# Matching charge and shape on a RelE/StbE toxin

The target, a bacterial mRNA interferase toxin of the RelE/StbE family, posed a problem of mixed chemistry. Its largely helical site interspersed acidic and hydrophobic side chains with basic ones, so a binder had to cover nonpolar surface while accommodating both kinds of charge.

Target sequence: MLKIERTGLFEQTLDEMAILYEGIDILVEQRIVLFRKNSNDSRLDNHPLRKSMEGRWAFWVNDDIRIVYKWLGKATVRLLVIGAHEVVYQKKLS

Starting 90-residue minibinder: MSKAEFELLKDMAEATSERIEEANTVIRVLREIRVVDYIRNKLIAAGGKSPEEVELIKSLDKIKAKLEKELEKVEEEEEEEGGGGEEEEQ

Modelled complex:
């Protein structure tokens, strides 16, 4: 089972999403548990990102919302940000 | 409820328990309480009578009690930083 490190930016953007979209926080926690047990579950559409986001990955929360993350090597991931897919891939991340 | 659904709810409860002490704002503690309430409501809606369901409900009640204590602590800290003491001084 993967170890999940959650950044302050991820938590901040999750709080913002929970204000805008009722119930999204519940769904996010369900998706993170699913990802933690099997990152390749087809429901997540887990995939690497390209170009300005190269080296990072994303998985689905729903049709619109994505979580962007990166691998820290072994079986550990760092959740970076959550947001609508139209804007989340435009953020400058470290 | 299916075995897979029950295991998901159980895993969510365990993850919430692990995050209690990291929840350091009112908004974040309330978010964790919403997760606990959701899980409990799903178990009750499914019947909540099997030994496994009863034990998970008991665990959720303990987790929620800890979150409510954390909420009181965090509320006091935010009042000291943001608004000062009692507004009833006047």
């Amino acid at each position: 089972m993967l170890k999940i490190e959650r950044t302050g930016l991820f938590e901040q953007t999750l709080d913002e999403m929970a204000i805008l979209y009722e119930g999204i926080d519940i769904l996010v926690e369900q998706r993170i548990v699913l990802f933690r047990k099997n990152s390749n579950d087809s429901r997540l559409d887990n995939h690497p990102l390209r170009k300005s986001m190269e080296g990072r990955w994303a998985f689905w929360v729903n049709d619109d919302i994505r979580i962007v993350y990166k691998w820290l090597g072994k079986a550990t991931v760092r959740l970076l940000v959550i947001g609508a897919h139209e804007v989340v891939y435009q953020k400058k991340l470290s | 409820m299916s075995k897979a659904e029950f295991e998901l709810l159980k895993d969510m409860a365990e993850a919430t328990s692990e995050r209690i002490e990291e929840a350091n704002t009112v908004i974040r503690v309330l978010r964790e309480i919403r997760v606990v309430d959701y899980i409990r409501n799903k178990l009750i809606a499914a019947g909540g009578k099997s030994p496994e369901e009863v034990e998970l409900i008991k665990s959720l009640d303990k987790i929620k009690a800890k979150l409510e204590k954390e909420l009181e602590k965090v509320e006091e800290e935010e009042e000291e930083e943001g608004g000062g003491g009692e507004e009833e001084e006047q």

All structures and effects on binding were computed, not measured. Each variant was compared with the reference, the best design up to that point. Swaps always refer to the binder, which met the target with two helices.

## 1. Arg19Asp/Arg31Tyr

With Arg19Asp/Arg31Tyr, the modelled interface deteriorated sharply, and no reliable pose emerged. In the starting binder, Arg19 on helix 1 formed a salt bridge with target Glu29, while Arg31 on helix 2 paired with target Glu11, Asp15 and Glu29. Removing both cations and adding an acid probably suited this acidic patch poorly.

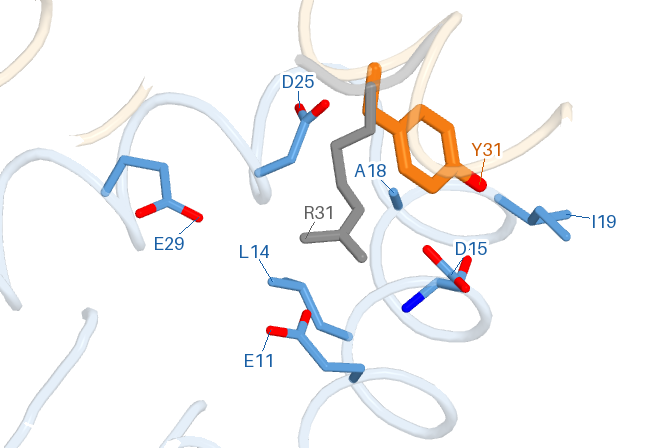
Arg31Tyr overlaid on the earlier pose near target Glu11, Asp15 and Glu29, with the old side chain gray, the new one orange and target residues blue. Here and below, any dashes link polar atoms that lie close in one sampled model; some don't hold up in repeat predictions, and the text doesn't count them.

## 2. Leu8Met/Asp11Glu

Leu8Met/Asp11Glu strengthened predicted binding and became the reference. On helix 1, Met8 kept leucine's contacts with target Gln30 and Val33 and also reached Leu34. Binder Glu11 still lay against target Val33, exchanging aspartate's salt bridge to Lys37 for packing with Met1. Broader nonpolar contact may have outweighed that loss and the loss of binder Arg31's bridge to target Glu29.

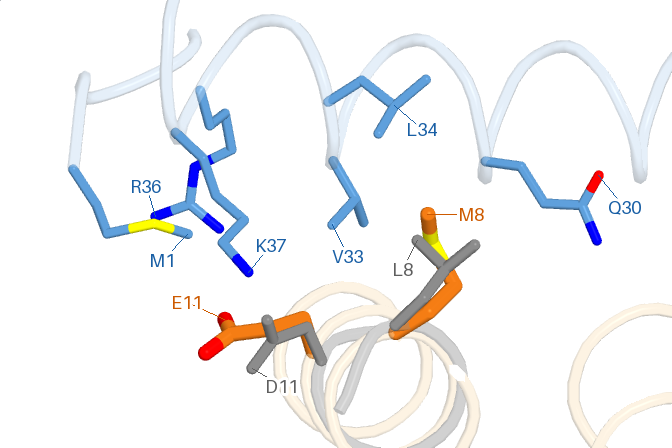
Leu8Met and Asp11Glu with target Met1, Gln30, Val33, Leu34 and Lys37.

## 3. Arg19Asn/Ile27Trp

The calculation strongly disfavored Arg19Asn/Ile27Trp. Asn19 made no lasting contact where arginine had reached target Arg6 and Glu29. On helix 2, Trp27 only grazed target Asp15, against which isoleucine had packed, so the larger side chain brought no extra grip.

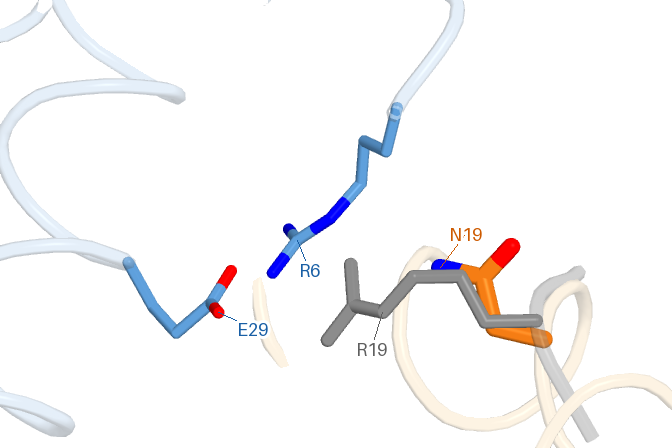
Arg19Asn with target Arg6 and Glu29.

## 4. Met8Val/Glu11Lys

Predicted binding was much weaker for Met8Val/Glu11Lys, which could not be placed with confidence. Valine may have been too short to cover target Gln30, Val33 and Leu34 as methionine had, and lysine brought positive charge toward target Lys37.

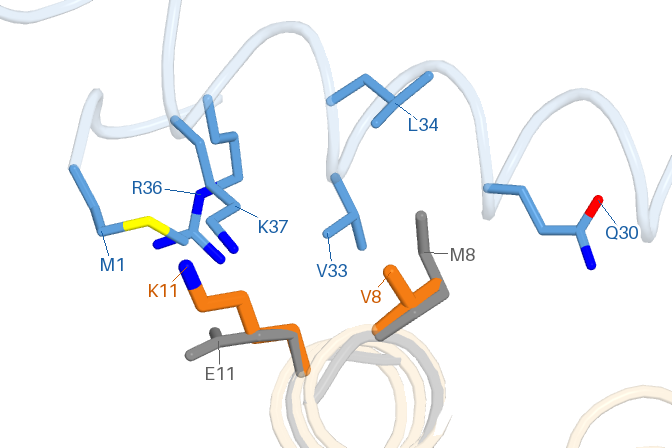
Met8Val and Glu11Lys superimposed on the earlier pose, near target Met1, Val33, Leu34 and Lys37.

## 5. Met12Tyr/Tyr38Gln

Met12Tyr/Tyr38Gln caused a steep deterioration in the modelled interface and left the pose uncertain. Both original residues had met target Gln30: Met12 by packing from helix 1, Tyr38 by a hydrogen bond from helix 2. Tyr38 had also covered target Ile26, a role for which glutamine's smaller, polar surface was probably less suited.

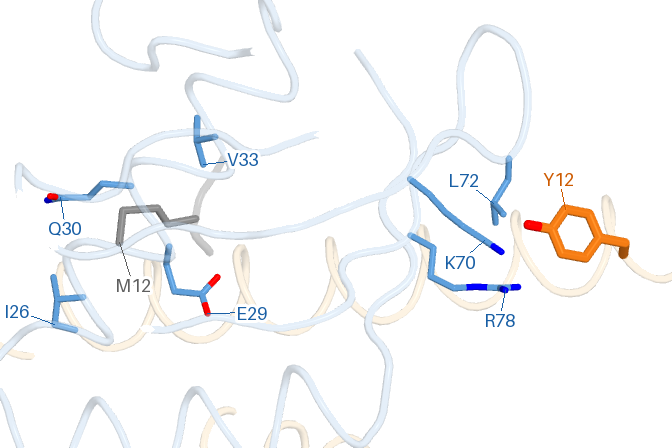
Met12Tyr overlaid on the earlier pose beside target Ile26, Glu29, Gln30 and Val33.

## 6. Arg40Tyr/Lys42Gln

Arg40Tyr/Lys42Gln was favored by the calculation and carried forward. It removed two positive charges from helix 2, but neither position touched the target consistently before or after, so the contacts did not explain the gain.

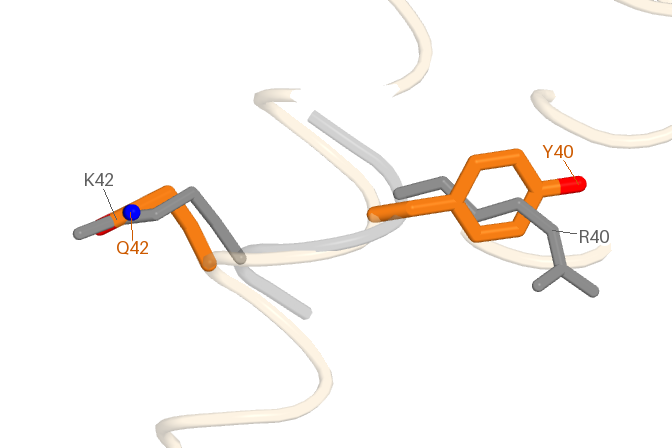
Arg40Tyr and Lys42Gln, with no target residue near enough to draw.

## 7. Glu11Asp/Arg19Tyr

Glu11Asp/Arg19Tyr weakened predicted binding greatly. Binder Asp11 regained the salt bridge to target Lys37 but gave up Met1. Tyr19 rested on target Arg6 and, being neutral, could not form arginine's bridge to Glu29. Binder Glu18 gained a bridge to target Arg36, while binder Arg28 came close to the like-charged target Arg6.

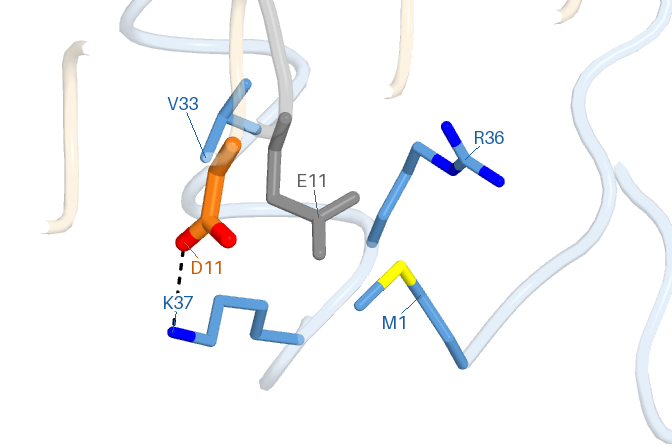
Glu11Asp with target Met1, Val33, Arg36 and Lys37.

## 8. Lys10Tyr/Ile27Arg/Val29Ala

The modelled interface improved with Lys10Tyr/Ile27Arg/Val29Ala, making it the new reference. Binder positions 10 and 29 had no sustained target contact in either form. Arg27 kept the packing on target Asp15 and extended to Ile19, plausibly through its greater length. Binder Arg31 gained a hydrogen bond to the backbone of target Glu11, although binder Glu32 now approached that same acid. The benefit could not be assigned to one swap.

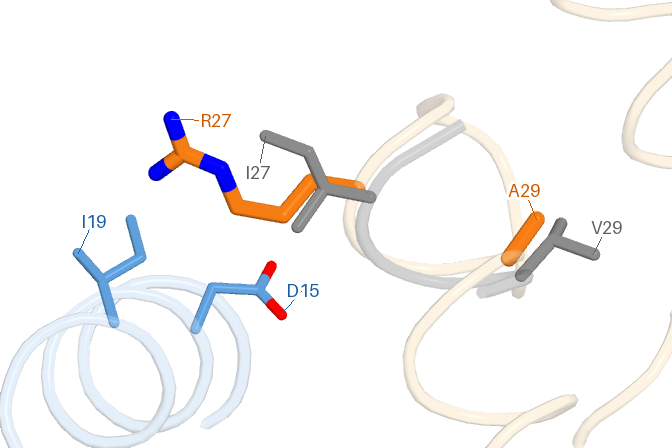
Ile27Arg and Val29Ala, shown with target Asp15 and Ile19.

## 9. Arg19Lys/Val35Ile

Arg19Lys/Val35Ile was heavily disfavored by the calculation. Lys19 preserved arginine's contacts with target Arg6 and Glu29. On helix 2, Ile35 kept valine's packing on target Ile26 and added Glu29, which binder Met12 now touched too. Binder Arg31 lost its backbone hydrogen bond, but the contacts hardly explained so large a drop.

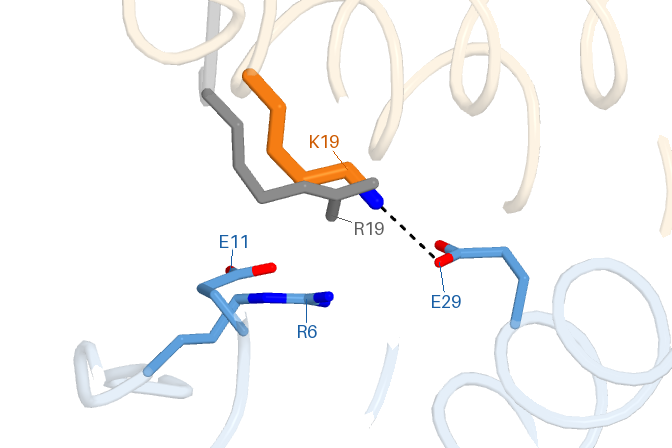
Arg19Lys with target Arg6, Glu11 and Glu29.

## 10. Met8Phe/Arg19Thr

For Met8Phe/Arg19Thr, predicted binding fell steeply. Phe8 retained target Gln30 and Val33 but missed Leu34, and the short Thr19 lost hold of target Arg6 and Glu29. Binder Glu11 acquired a salt bridge to target Lys37, while binder Arg31's backbone hydrogen bond disappeared.

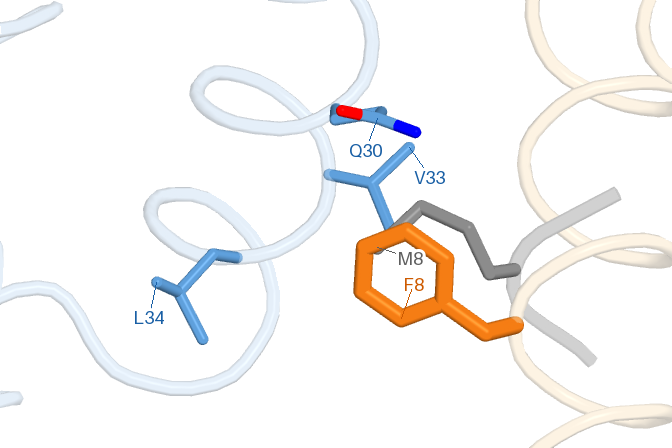
Met8Phe with target Gln30, Val33 and Leu34.

## 11. Met8Phe/Arg28Tyr

Met8Phe/Arg28Tyr also made the modelled interface much worse. Phe8 again missed target Leu34, suggesting that a rigid ring could not follow methionine's path. On helix 2, Tyr28 still packed against target Glu11 but replaced arginine's salt bridge with a hydrogen bond. Binder Glu7's bridge to target Lys37 and binder Arg31's backbone bond were lost as well.

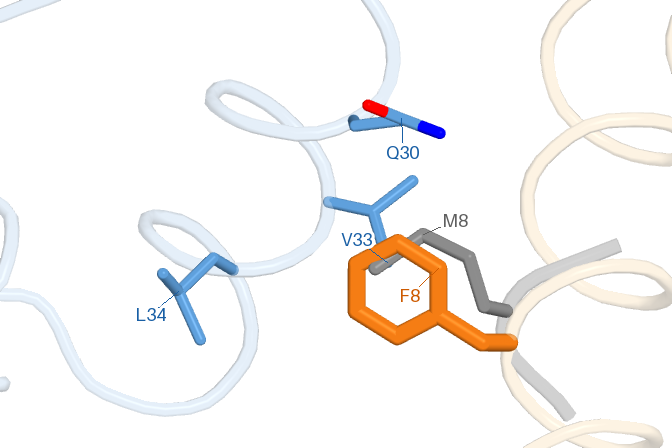
Met8Phe beside target Gln30, Val33 and Leu34.

## 12. Arg27Glu/Arg34His

Arg27Glu/Arg34His left predicted binding essentially unchanged, and the reference stayed. Glu27 gave up packing on target Asp15 and Ile19 and sat charge against like charge with Asp15. His34, on helix 2, exchanged a salt bridge to target Asp25 for a hydrogen bond and added packing on Ile26. Either both positions were tolerant or the effects cancelled.

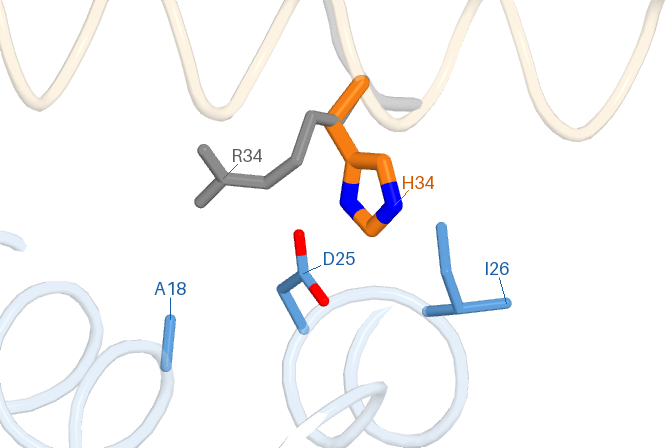
Arg34His with target Ala18, Asp25 and Ile26.

## 13. Arg19Phe/Arg27Lys

The modelled interface deteriorated markedly with Arg19Phe/Arg27Lys. Phe19 left target Arg6 and Glu29 and merely brushed Ile4, while Lys27 kept target Asp15 but not Ile19. Binder Glu7 also lost its bridge to target Lys37. Since the previous variant had tolerated a harsher change at position 27, position 19 was the likelier cause.

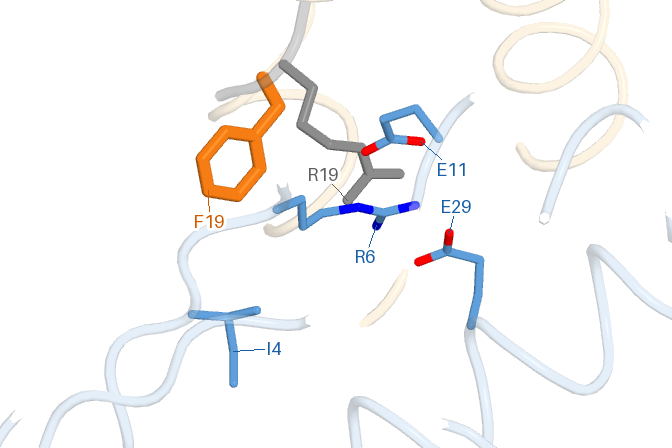
Arg19Phe with target Ile4, Arg6, Glu11 and Glu29.

## 14. Met8Trp/Arg31Gly

Met8Trp/Arg31Gly gave far weaker predicted binding and no dependable pose. Glycine removed the side chain that had bridged to target Glu11 and Asp15 and packed on Leu14 and Asp25, and it may have destabilized helix 2. Tryptophan may also have fitted poorly where methionine had lain against target Val33 and Leu34.

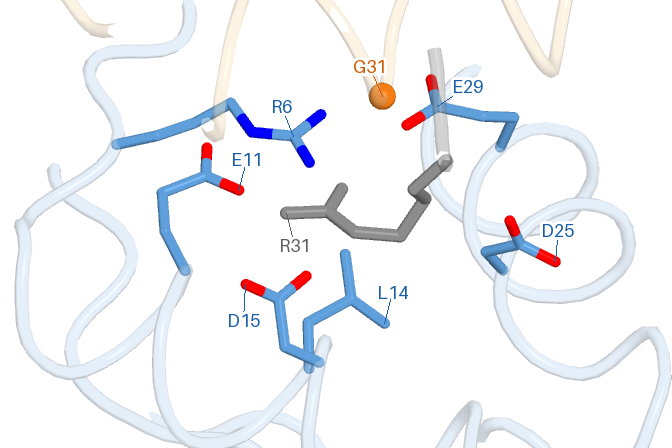
Arg31Gly superimposed on the earlier pose near target Glu11, Leu14, Asp15 and Asp25.

## 15. Arg19Glu/Arg31Asn

The calculation disfavored Arg19Glu/Arg31Asn by a wide margin and did not settle on a pose. Glu19 might have complemented target Arg6, but it also put an acid where arginine had paired with target Glu29. Asn31 lacked the charge and length with which arginine had engaged target Glu11 and Asp15.

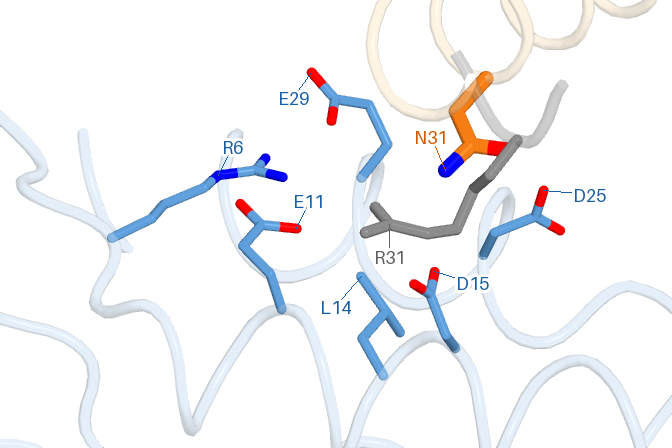
Arg31Asn overlaid on the earlier pose near target Glu11, Leu14, Asp15 and Glu29.

## 16. Glu7Tyr/Arg19Trp

With Glu7Tyr/Arg19Trp, predicted binding dropped sharply and the binder's placement became unreliable. Both helix 1 residues had formed salt bridges, Glu7 with target Lys37 and Arg19 with target Glu29. Neutral rings could supply neither, which probably contributed.

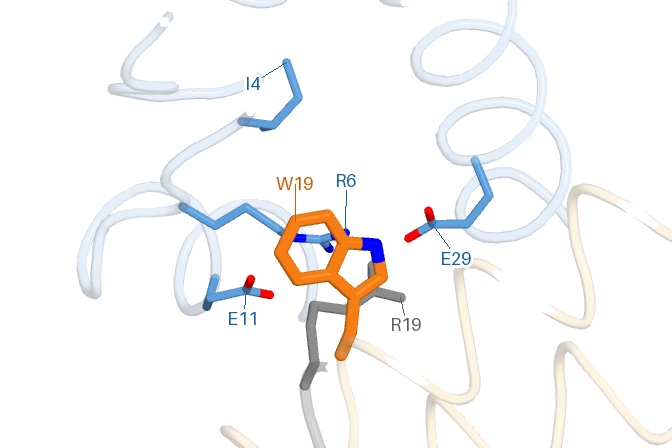
Arg19Trp laid onto the earlier pose beside target Ile4, Arg6, Glu11 and Glu29.

## 17. Arg19Gln/Arg28Trp

A large deterioration of the modelled interface followed Arg19Gln/Arg28Trp. Gln19 only skimmed target Arg6 and Glu11, with no bridge to Glu29. Trp28 kept the packing on target Glu11 but lost the charge pairing, and binder Arg31 lost its backbone bond. Packing apparently could not replace cations at this acidic patch.

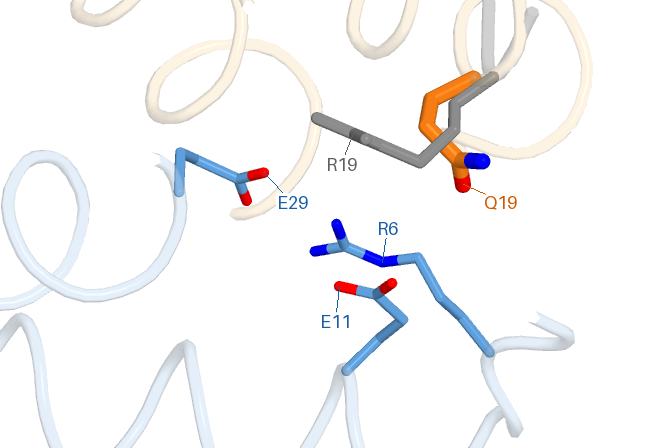
Arg19Gln with target Arg6, Glu11 and Glu29.

## 18. Glu7Trp/Arg28Asn

Glu7Trp/Arg28Asn was strongly disfavored by the calculation. Trp7 lay against target Val33 and Lys37 in place of glutamate's salt bridge, and Asn28 scarcely reached target Glu11 and Asp15. The added nonpolar contact seemingly did not repay the lost charge pairs.

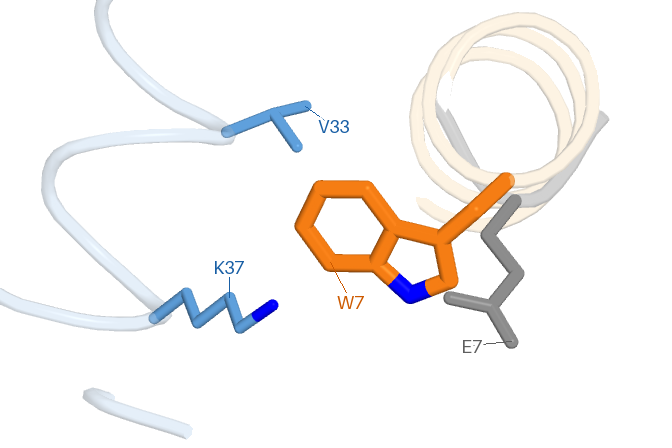
Glu7Trp with target Val33 and Lys37.

## The best design and what the target wants

Variant 8 was the best overall, with a confidently modelled interface and much stronger predicted binding than the start. It carried Leu8Met/Lys10Tyr/Asp11Glu/Ile27Arg/Val29Ala/Arg40Tyr/Lys42Gln.

Final sequence: MSKAEFEMLYEMAEATSERIEEANTVRRALREIRVVDYIYNQLIAAGGKSPEEVELIKSLDKIKAKLEKELEKVEEEEEEEGGGGEEEEQ

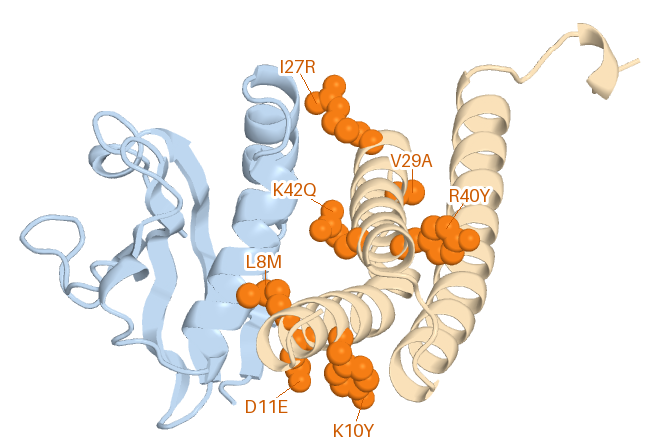
The final complex, with the target pale blue, the binder pale orange and side chains that differ from the start as orange spheres.

The predictions favored arginines facing the target's acids: binder Arg19 at Glu29, Arg28 at Glu11, and Arg31 across Glu11 and Asp15. Every variant that replaced one fared far worse, even with lysine at position 19, although no swap was tested alone. The closeness of binder Arg19 and Arg31 to target Arg6 appeared tolerable.

Along target Gln30, Val33 and Leu34, the calculation favored a flexible, nonpolar methionine at binder position 8, flanked by Glu7 pairing with target Lys37 and Glu11 packing on target Met1 and Val33. It also favored retaining binder Met12, Val35 and Tyr38 around target Ile26 and Gln30. Binder positions 27 and 34 looked more negotiable.

The predictions argued against shortening or neutralizing the arginines at binder positions 19, 28 and 31, putting valine or an aromatic ring at position 8, and trading salt bridges for aromatic bulk.